Substitutions in a minibinder against a DUF3800 domain-containing protein

The starting design is an 83-residue minibinder that lays its second and third helices against a DUF3800 domain-containing protein from the Azotobacter group, with an acidic tail running along the target's strands. All structures are computer models, and every effect on binding is predicted from them rather than measured.

Target sequence: MTFIATVSMGDCVILAADRATFYVGAGISIPSLYVQRKIARNRHGYITAAGFVELIRPVKDRFVAEGPESVEAVMQIIADEQERFRRRNYLKAVVESRVKSCSWILTLPVSLEEKSILAAVYDYASDGLLALAKGHSIFNYPSDVAEHEKRHVESMAAEFSFGWRGEGTSLQDIRHNMYLILSIAGYLRGRGRCLTPQIDFAVHAVGWRKEVDSGLFLEKGLSSC

Starting binder sequence: MARRRLTREERERRRRRRRRRRERRRRNGEVVLSPEDEAFFKRMVEWHKRMGVKFTEGFSEESLKRNMQQVNDFLDDDDWEED

Predicted structure:
């Protein structure tokens, strides 16, 4: 179960993710006491994912260690680890369900000449790589989020998100999009949805990057998560 | 902006000092937003109310404002990595 927000502003991409990790055993889900950073970085960009941890972790580790510079190289790492996961697991129907449940988001600079940051979303189930257009956002929701809550979030994003406005990304635009993301996360937590109060951010802009060391942004009583 | 490159130790000291200031502000309940940030905040709150969203202890106008201060603190730190 993972909350991820991605906002593309053309020359800047904002990633946000909660820290929820679950262990499933004996018919119950147990939240991890050890929060896990879901956004990994290398010297070129960031990757995050939602889905099965045993598939996601080795991809993130290789992203960090190998430092792939291109979407194609990252996609090859994902493909390699998917195949490794298939070979390790006996039950093909369960294996394919887990492979298809993973979605991936990465950020990379496009080229030295272009003043833009690529936000690429790969959803294996849709068999497609999507470059997130300027001024657009996409959300991955925890599994307990209702469809009408997703529509509320999408309506809020449409009303309040800021994209590229022709003059380059301003710090104010970044600030307000982060406000939006935290408001969305707060809304979902207020509904009792399963995401952590800690939200990690990574800001990837042309020429600079910043990521939060400590993501304690929401104050909350006990949640179901 | 004509800032010299900080050493690693200087960056760490500045981060620690800023963190202590942020913690003190949070304990004291101080929140300061610019007029533009206040306007954006009020637009968001009004939009939620118009859409029938109920505010709770963990999702209130006060908690949203504190979250916005945390965003400002995050963005105002001078530990950005240059490419």
């Amino acid at each position: 179960m993972t909350f991820i927000a991605t906002v593309s502003m053309g020359d800047c991409v904002i990633l946000a993710a909660d820290r929820a990790t679950f262990y499933v055993g004996a018919g119950i889900s147990i939240p991890s006491l050890y929060v896990q950073r879901k956004i990994a970085r290398n010297r070129h960009g960031y990757i995050t994912a939602a889905g099965f941890v045993e598939l996601i972790r080795p991809v993130k580790d290789r992203f960090v260690a190998e430092g792939p510079e291109s979407v194609e190289a990252v996609m090859q790492i994902i493909a390699d680890e998917q195949e490794r996961f298939r070979r390790r697991n006996y039950l093909k129907a369960v294996v394919e369900s887990r492979v298809k449940s993973c979605s991936w988001i990465l950020t990379l600079p496009v080229s030295l000449e272009e003043k833009s940051i690529l936000a690429a979303v790969y959803d294996y189930a849709s068999d497609g790589l999507l470059a997130l257009a300027k001024g657009h956002s996409i959300f991955n929701y925890p599994s307990d989020v209702a469809e009408h809550e997703k529509r509320h979030v999408e309506s809020m994003a449409a009303e309040f998100s800021f994209g590229w406005r022709g003059e380059g990304t301003s710090l104010q635009d970044i600030r307000h999009n982060m406000y939006l993301i935290l408001s969305i996360a707060g809304y979902l937590r207020g509904r009792g949805r399963c995401l952590t109060p800690q939200i990690d951010f990574a800001v990837h802009a042309v020429g600079w990057r910043k990521e939060v060391d400590s993501g304690l942004f929401l104050e909350k009583g006990l949640s179901s998560c | 902006m004509a800032r010299r490159r900080l050493t690693r130790e200087e960056r760490e000291r500045r981060r620690r000092r800023r963190r202590r200031r942020r913690e003190r502000r949070r304990r004291n309940g101080e929140v300061v937003l610019s007029p533009e940030d206040e306007a954006f905040f009020k637009r968001m709150v009004e939009w939620h109310k118009r859409m029938g969203v109920k505010f709770t202890e963990g999702f209130s106008e006060e908690s949203l404002k504190r979250n916005m201060q945390q965003v400002n603190d995050f963005l105002d730190d001078d530990d950005w990595e240059e490419d």

On binder helix 2, F40, M44 and W47 cover a patch around target M156 and F160, while D37 bonds to target R175, H176 and Y179. The connecting loop sets V53 and F59 against target Y187. Helix 3 gathers V71, F74 and L75 around target M178, and the tail follows target G207 to K210. Each trial modifies the reference, meaning the best design so far, and is compared with it. Substitutions are always in the binder, and residues numbered above 83 always belong to the target.

(1) D37E/R43I alters helix 2, where D37 forms a salt bridge with target R175 and hydrogen bonds with H176 and Y179, and R43 rests on target F160. Predicted affinity falls, and the pair is dropped. I43 still meets F160, but E37 retains only Y179. The extra methylene of glutamate probably carries the carboxylate out of a closely spaced polar site, although neither substitution is tested alone.

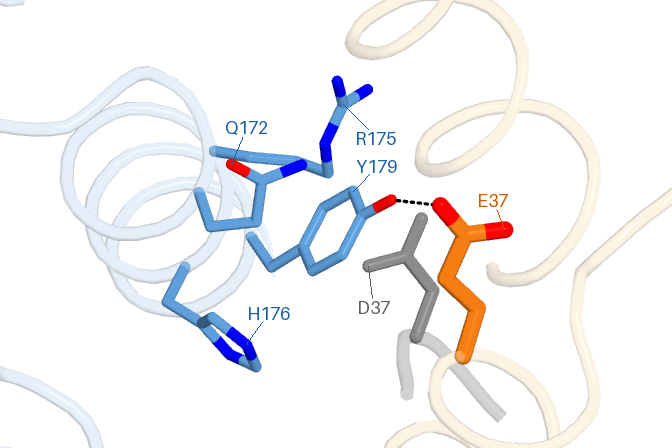
D37E beside target Q172, R175, H176 and Y179, with the old side chain gray, the new one orange and target residues blue. Only one of the repeated predictions is pictured each time, with dashes for its possible hydrogen bonds; the description keeps to bonds found in a majority of the models.

(2) L75E/D79Q replaces a helix 3 leucine lying against target L171, I174, R175 and M178, and a tail aspartate paired with target K210. The design ranks about the same, so the reference stands. The leucine's packing and the salt bridge disappear, while E75 makes a backbone hydrogen bond with K210. Binder F74 now reaches I174, which may partly compensate.

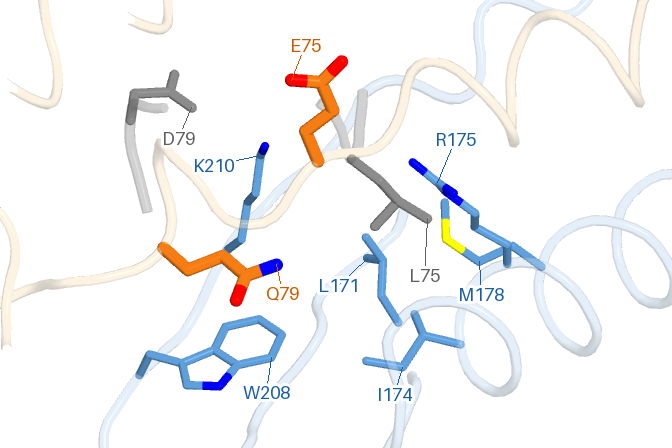
L75E and D79Q near target L171, I174, R175, M178 and K210.

(3) R15E/V53I/F59R combines a charge reversal on helix 1, where R15 only grazes target D213, with changes in the connecting loop, where V53 and F59 touch target Y187 and F59 also covers G186. Predicted affinity is essentially unchanged, and nothing is carried forward. E15 has no lasting partner, R59 keeps G186 alone, and I53 spans H152 and Y187. The larger aliphatic side chain may offset the missing ring.

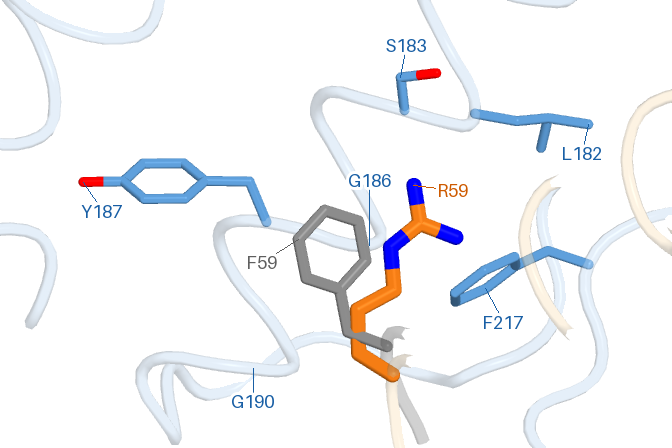
F59R near target S183, G186, Y187 and G190.

(4) V53K/G58T/D79Q changes the loop valine on target Y187, a loop glycine at the fringe of target E219 and K220, and the tail's partner for K210. The result is a large predicted loss, and the set is discarded. T58 meets G190 and Q79 makes a backbone hydrogen bond with K210, but both K53 and binder F59 leave Y187. Since D79Q is tolerated in trial 2, the loop is the likelier cause, perhaps because a charge at position 53 disrupts its hydrophobic packing.

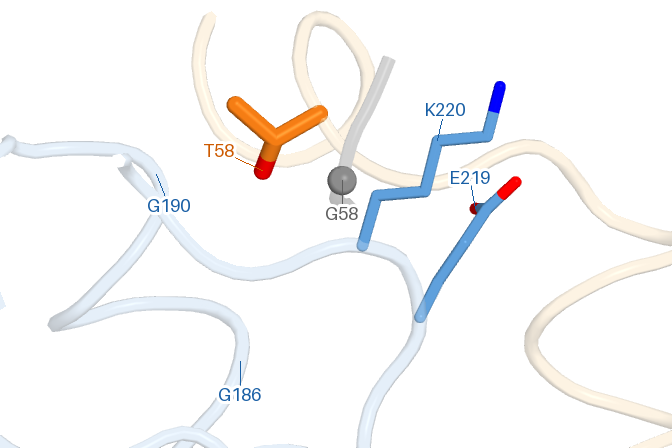
G58T beside target G186, G190, E219 and K220.

(5) L33V/M44L shortens a loop leucine that brushes target Y179 and replaces the helix 2 methionine lying among target M156, F160, Y179 and S183. The ranking hardly moves, leaving the reference in place. V33 makes no stable contact, and L44 keeps only F160 and S183. A hydrophobic side chain with less reach appears adequate here.

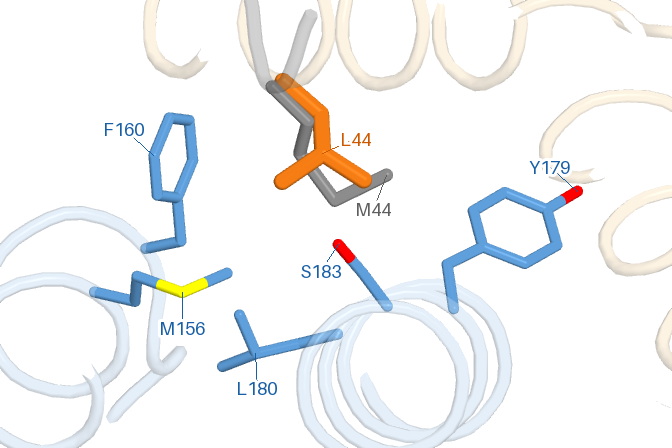
M44L among target M156, F160, Y179, L180 and S183.

(6) K49E/N72E/W80F spans both interface helices and the tail. K49 has no regular partner, N72 hydrogen-bonds to target R175 and Y179, and W80 lies across target V203, W208, R209 and K210. This variant is expected to be a weaker binder and is not kept. E72 loses the hydrogen bonds, F80 covers only W208 and K210, and E49 stays off the target. Glutamate may be too long for position 72 despite the nearby arginine, though the smaller ring could also contribute.

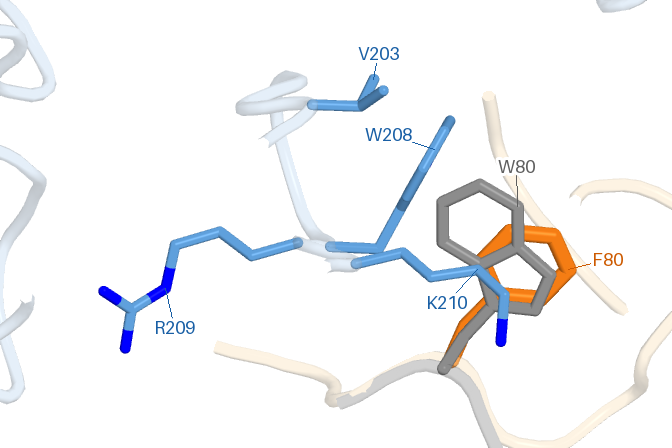
W80F against target V203, W208, R209 and K210.

(7) D37W/F74Y replaces the aspartate bonded to target R175, H176 and Y179, and adds a hydroxyl to the helix 3 ring seated among target M178, V203, K210, E211 and V212. The design ranks worse and is set aside. W37 lies against its neighbors without hydrogen-bonding to them. Y74 keeps the backbone bond to K210 but packs only against V212. Either the lost polar bonds or a hydroxyl ill suited to a largely nonpolar pocket could be responsible.

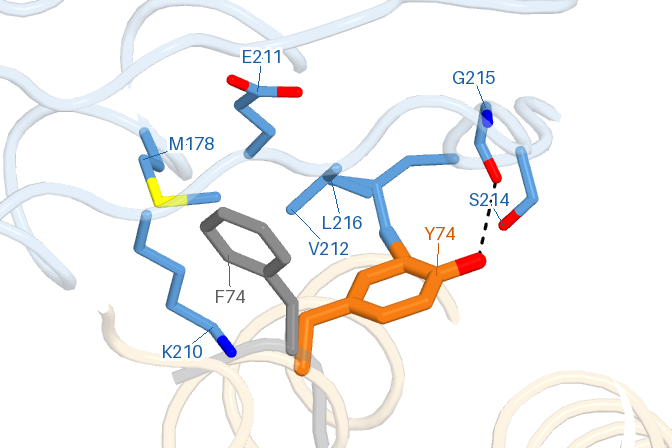
F74Y near target M178, K210, E211 and V212.

(8) W47F/W80R exchanges the helix 2 tryptophan on target H152, S155, M156, E159 and F160, and the tail tryptophan on target V203 and W208 to K210. Predicted affinity rises, and this design becomes the reference. F47 preserves the same contacts with a smaller ring, while R80 lies against L171 and W208. Nearby, binder H48 gains H152 and binder R50 pairs with E159. Phenylalanine may let helix 2 settle more favorably, but its share cannot be separated from that of R80.

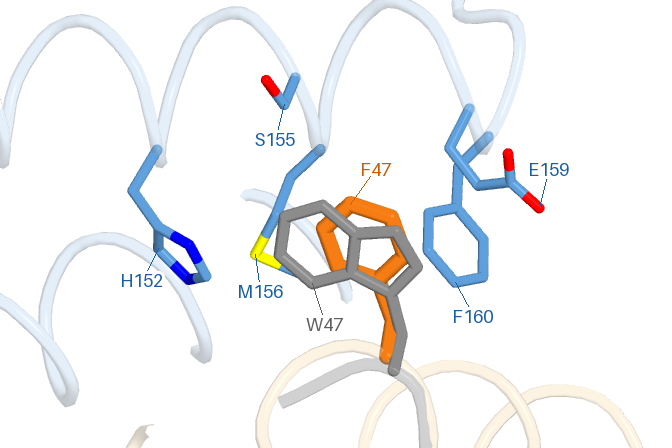
W47F against target H152, S155, M156, E159 and F160.

(9) M44L/E57D/Q70N makes conservative changes to M44, now on target F160, Y179, L180 and S183, to loop residue E57, which skims target K220, and to Q70 on helix 3, which hydrogen-bonds to the backbone of target F217. A predicted loss follows, and the reference is retained. L44 again keeps F160 and S183, D57 is disengaged, and N70 touches F217 without the bond. Given the tolerance of M44L in trial 5, the shortened amide at position 70 is the leading suspect.

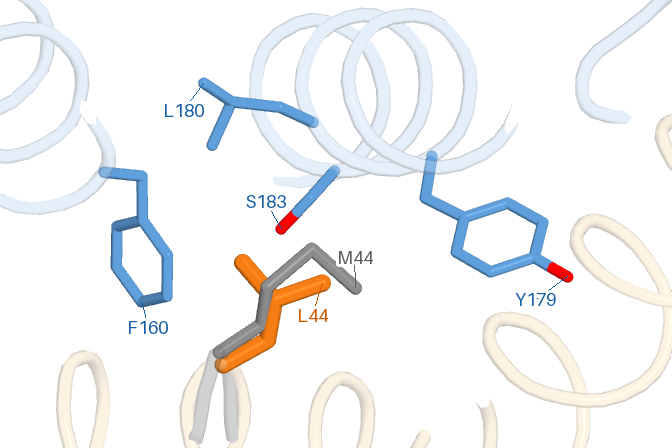
M44L beside target F160, Y179, L180 and S183.

(10) F40M/R80N/E81V affects helix 2 and the tail. F40 contacts target F160, H176 and Y179, R80 contacts target L171 and W208, and E81 pairs with target R41 and bonds to the R209 backbone. No appreciable change in affinity is predicted, and the substitutions are not adopted. M40 holds F160 and H176, whereas N80 and V81 make only glancing contact. Methionine seems a passable substitute for the ring, and these tail contacts may contribute little.

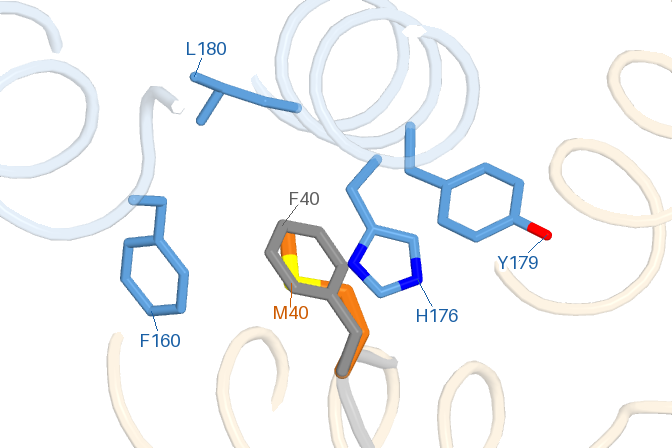
F40M near target F160, H176, Y179 and L180.

(11) D37G/V71W/D83Q removes the side chain bonded to target R175, H176 and Y179, enlarges the helix 3 valine set among target R175, M178, Y179 and L182, and replaces the terminal aspartate that engages target G207 and R209. Predicted affinity falls sharply, so the reference is unchanged. G37 scarcely reaches Y179, W71 trades Y179 and L182 for I174 and V212, and Q83 packs without its predecessor's polar bonds. Lost bonding at position 37 and excess bulk at 71 plausibly act together.

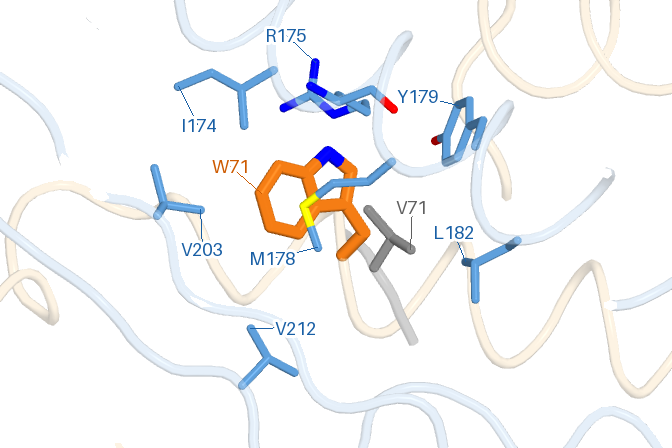
V71W among target I174, R175, M178, Y179, L182 and V212.

(12) F47Q/H48L/N72W replaces the ring covering the target helix from H152 to F160, the adjacent histidine that bonds to target H152 and touches M156 and Y187, and the asparagine bonded to target R175 and Y179. The variant ranks far worse and is discarded. Q47 retains only F160, L48 only M156 and W72 only R175, with none of the former hydrogen bonds. The likely problem is a polar group placed on a packing surface together with hydrophobic groups at hydrogen-bonding sites.

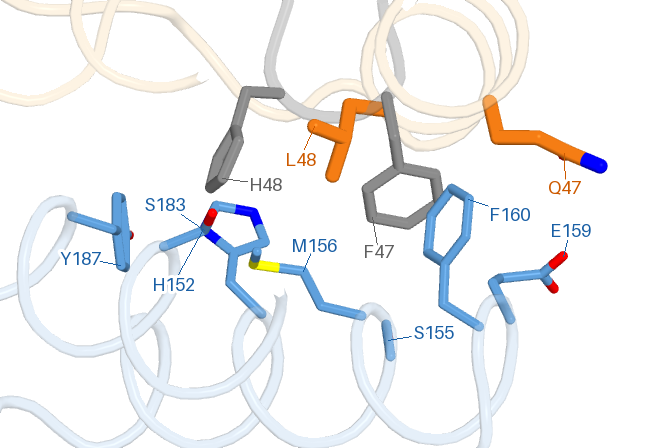
F47Q and H48L near target H152, M156, F160 and Y187.

(13) H48N/G58Q/D83Y changes the histidine on target H152, M156 and Y187, the loop glycine loosely adjoining target E219 to L222, and the terminal aspartate on target G207 and R209. The design is expected to be a stronger binder and becomes the reference. N48 preserves the H152 hydrogen bond, and Q58 reaches R189, G190 and E219. Y83 gives up the R209 salt bridge but packs against H204, G207 and W208, hydrogen-bonding to H204 and the backbone of A205 and G207. The added loop and tail contacts probably underlie the predicted gain, though no substitution is isolated.

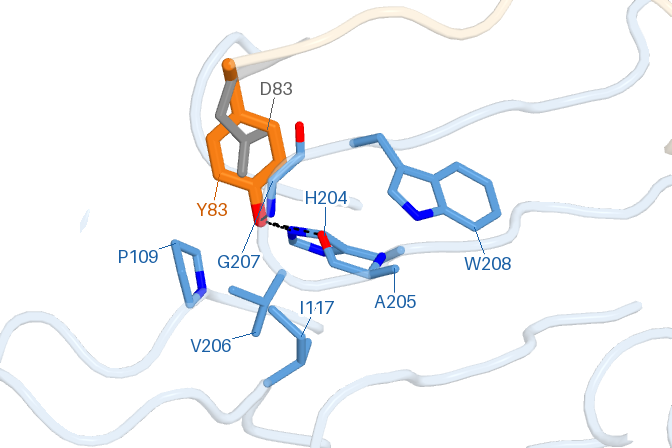
D83Y beside target H204, A205, G207 and W208.

(14) E62D/L64R/V71L lies wholly in helix 3, where E62 pairs with target K220, L64 touches target S183, and V71 sits on target R175, M178 and Y179. There is a large predicted loss, and none of these is kept. D62 and R64 both lose hold of the target, while L71 leaves R175 and adds L182 and L216. The shortened acid and the charge at a packing position are plausible causes, and leucine, like tryptophan earlier, may be too large for position 71.

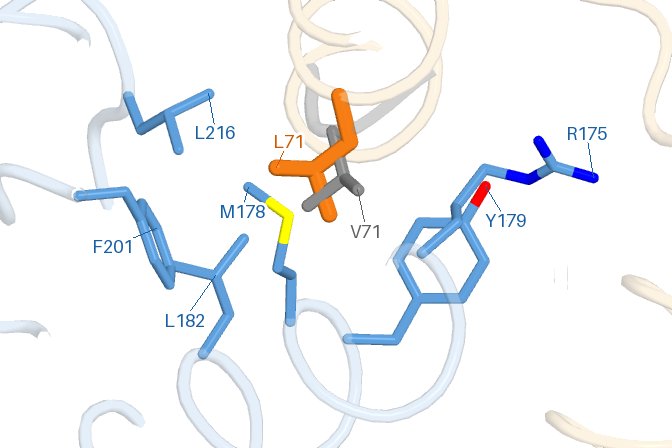
V71L among target R175, M178, Y179, L182 and L216.

(15) N72D/R80W puts a charge on the residue hydrogen-bonded to target R175 and Y179, and restores tryptophan where R80 now touches only target W208. Predicted affinity holds level, so the reference keeps N72 and R80. D72 forms a salt bridge with R175 and retains the Y179 bond, suggesting that length matters more than charge here. W80 recovers its broad packing on V203 and W208 to K210 without evident benefit, a further sign that position 80 is permissive.

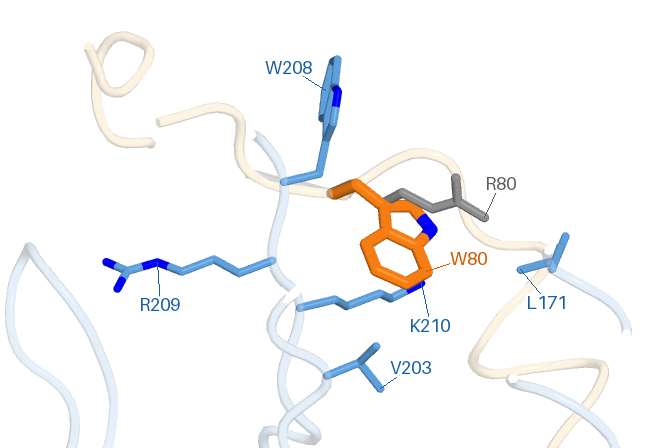
R80W against target L171, V203, W208, R209 and K210.

(16) N48Y/T56L/D79G replaces the asparagine bonded to target H152, a loop threonine resting on target G190, and the aspartate paired with target K210. A much weaker binder is predicted, and the reference stays. Y48 leaves H152 to pack against M156, S183 and Y187 and to hydrogen-bond with S183. L56 loses G190, and G79 hardly meets K210. The tyrosine's new contacts may not repay the lost H152 bond, which leucine also forfeits in trial 12, but the loop and tail changes could matter too.

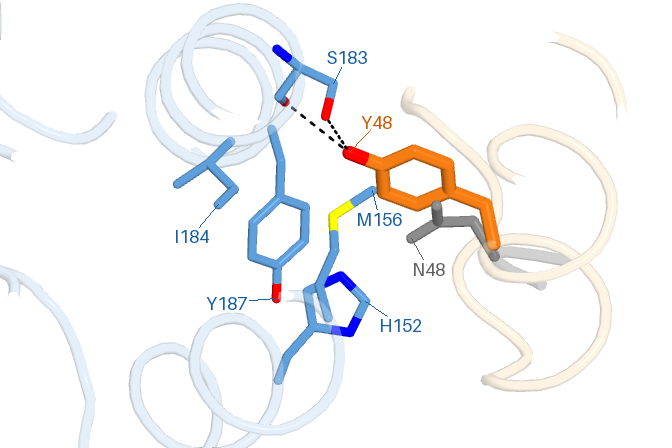
N48Y near target H152, M156, S183 and Y187.

(17) Q58N/F74E/D79Y shortens the loop glutamine on target R189, G190 and E219, puts an acid in place of the ring among target M178, V203 and K210 to V212, and replaces the aspartate paired with K210. The design ranks far worse and is not retained. N58 makes only fleeting contacts, E74 keeps just V212, and Y79 moves to L171 and W208. A carboxylate in the hydrophobic pocket is probably the main cost, with the shorter loop side chain possibly adding to it.

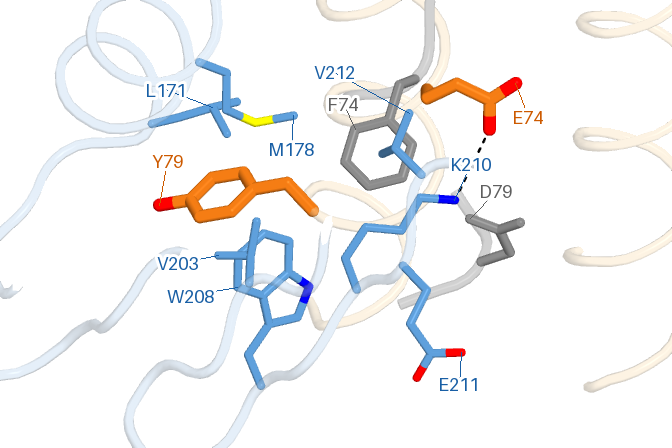
F74E and D79Y near target L171, M178, V203, W208, K210 and V212.

The best design overall is that of trial 13, which carries W47F/H48N/G58Q/W80R/D83Y. It ranks better than the starting design, and its interface is predicted with confidence.

Final binder sequence: MARRRLTREERERRRRRRRRRRERRRRNGEVVLSPEDEAFFKRMVEFNKRMGVKFTEQFSEESLKRNMQQVNDFLDDDDREEY

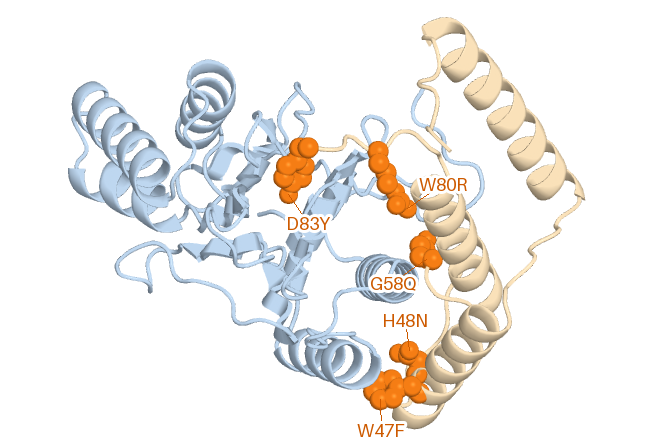
The final complex, with the target pale blue, the binder pale orange and side chains that differ from the start as orange spheres.

Because the substitutions come in groups, preferences at single positions remain inferences. The predictions favor a hydrophobic anchor on each interface helix: phenylalanine at binder position 47, supported by nonpolar residues at 40 and 44, over target M156 and F160, and phenylalanine at 74, with a compact valine at 71, around target M178. Alongside these they favor polar side chains of matched length: aspartate at 37 for target H176 and Y179, asparagine or histidine at 48 for H152, glutamine at 70 for the F217 backbone, and asparagine or aspartate at 72 for R175 and Y179. At the edges, they favor aliphatic residues at 53 and 64, glutamine at 58 and tyrosine at 83, while positions 75, 80 and 81 appear tolerant. Predicted losses accompany charges at 53, 64 or 74, a hydroxyl on the ring at 74, glutamine at 47, added bulk at 71, and bulky or nonpolar replacements for the hydrogen-bonding residues at 37, 48 and 72.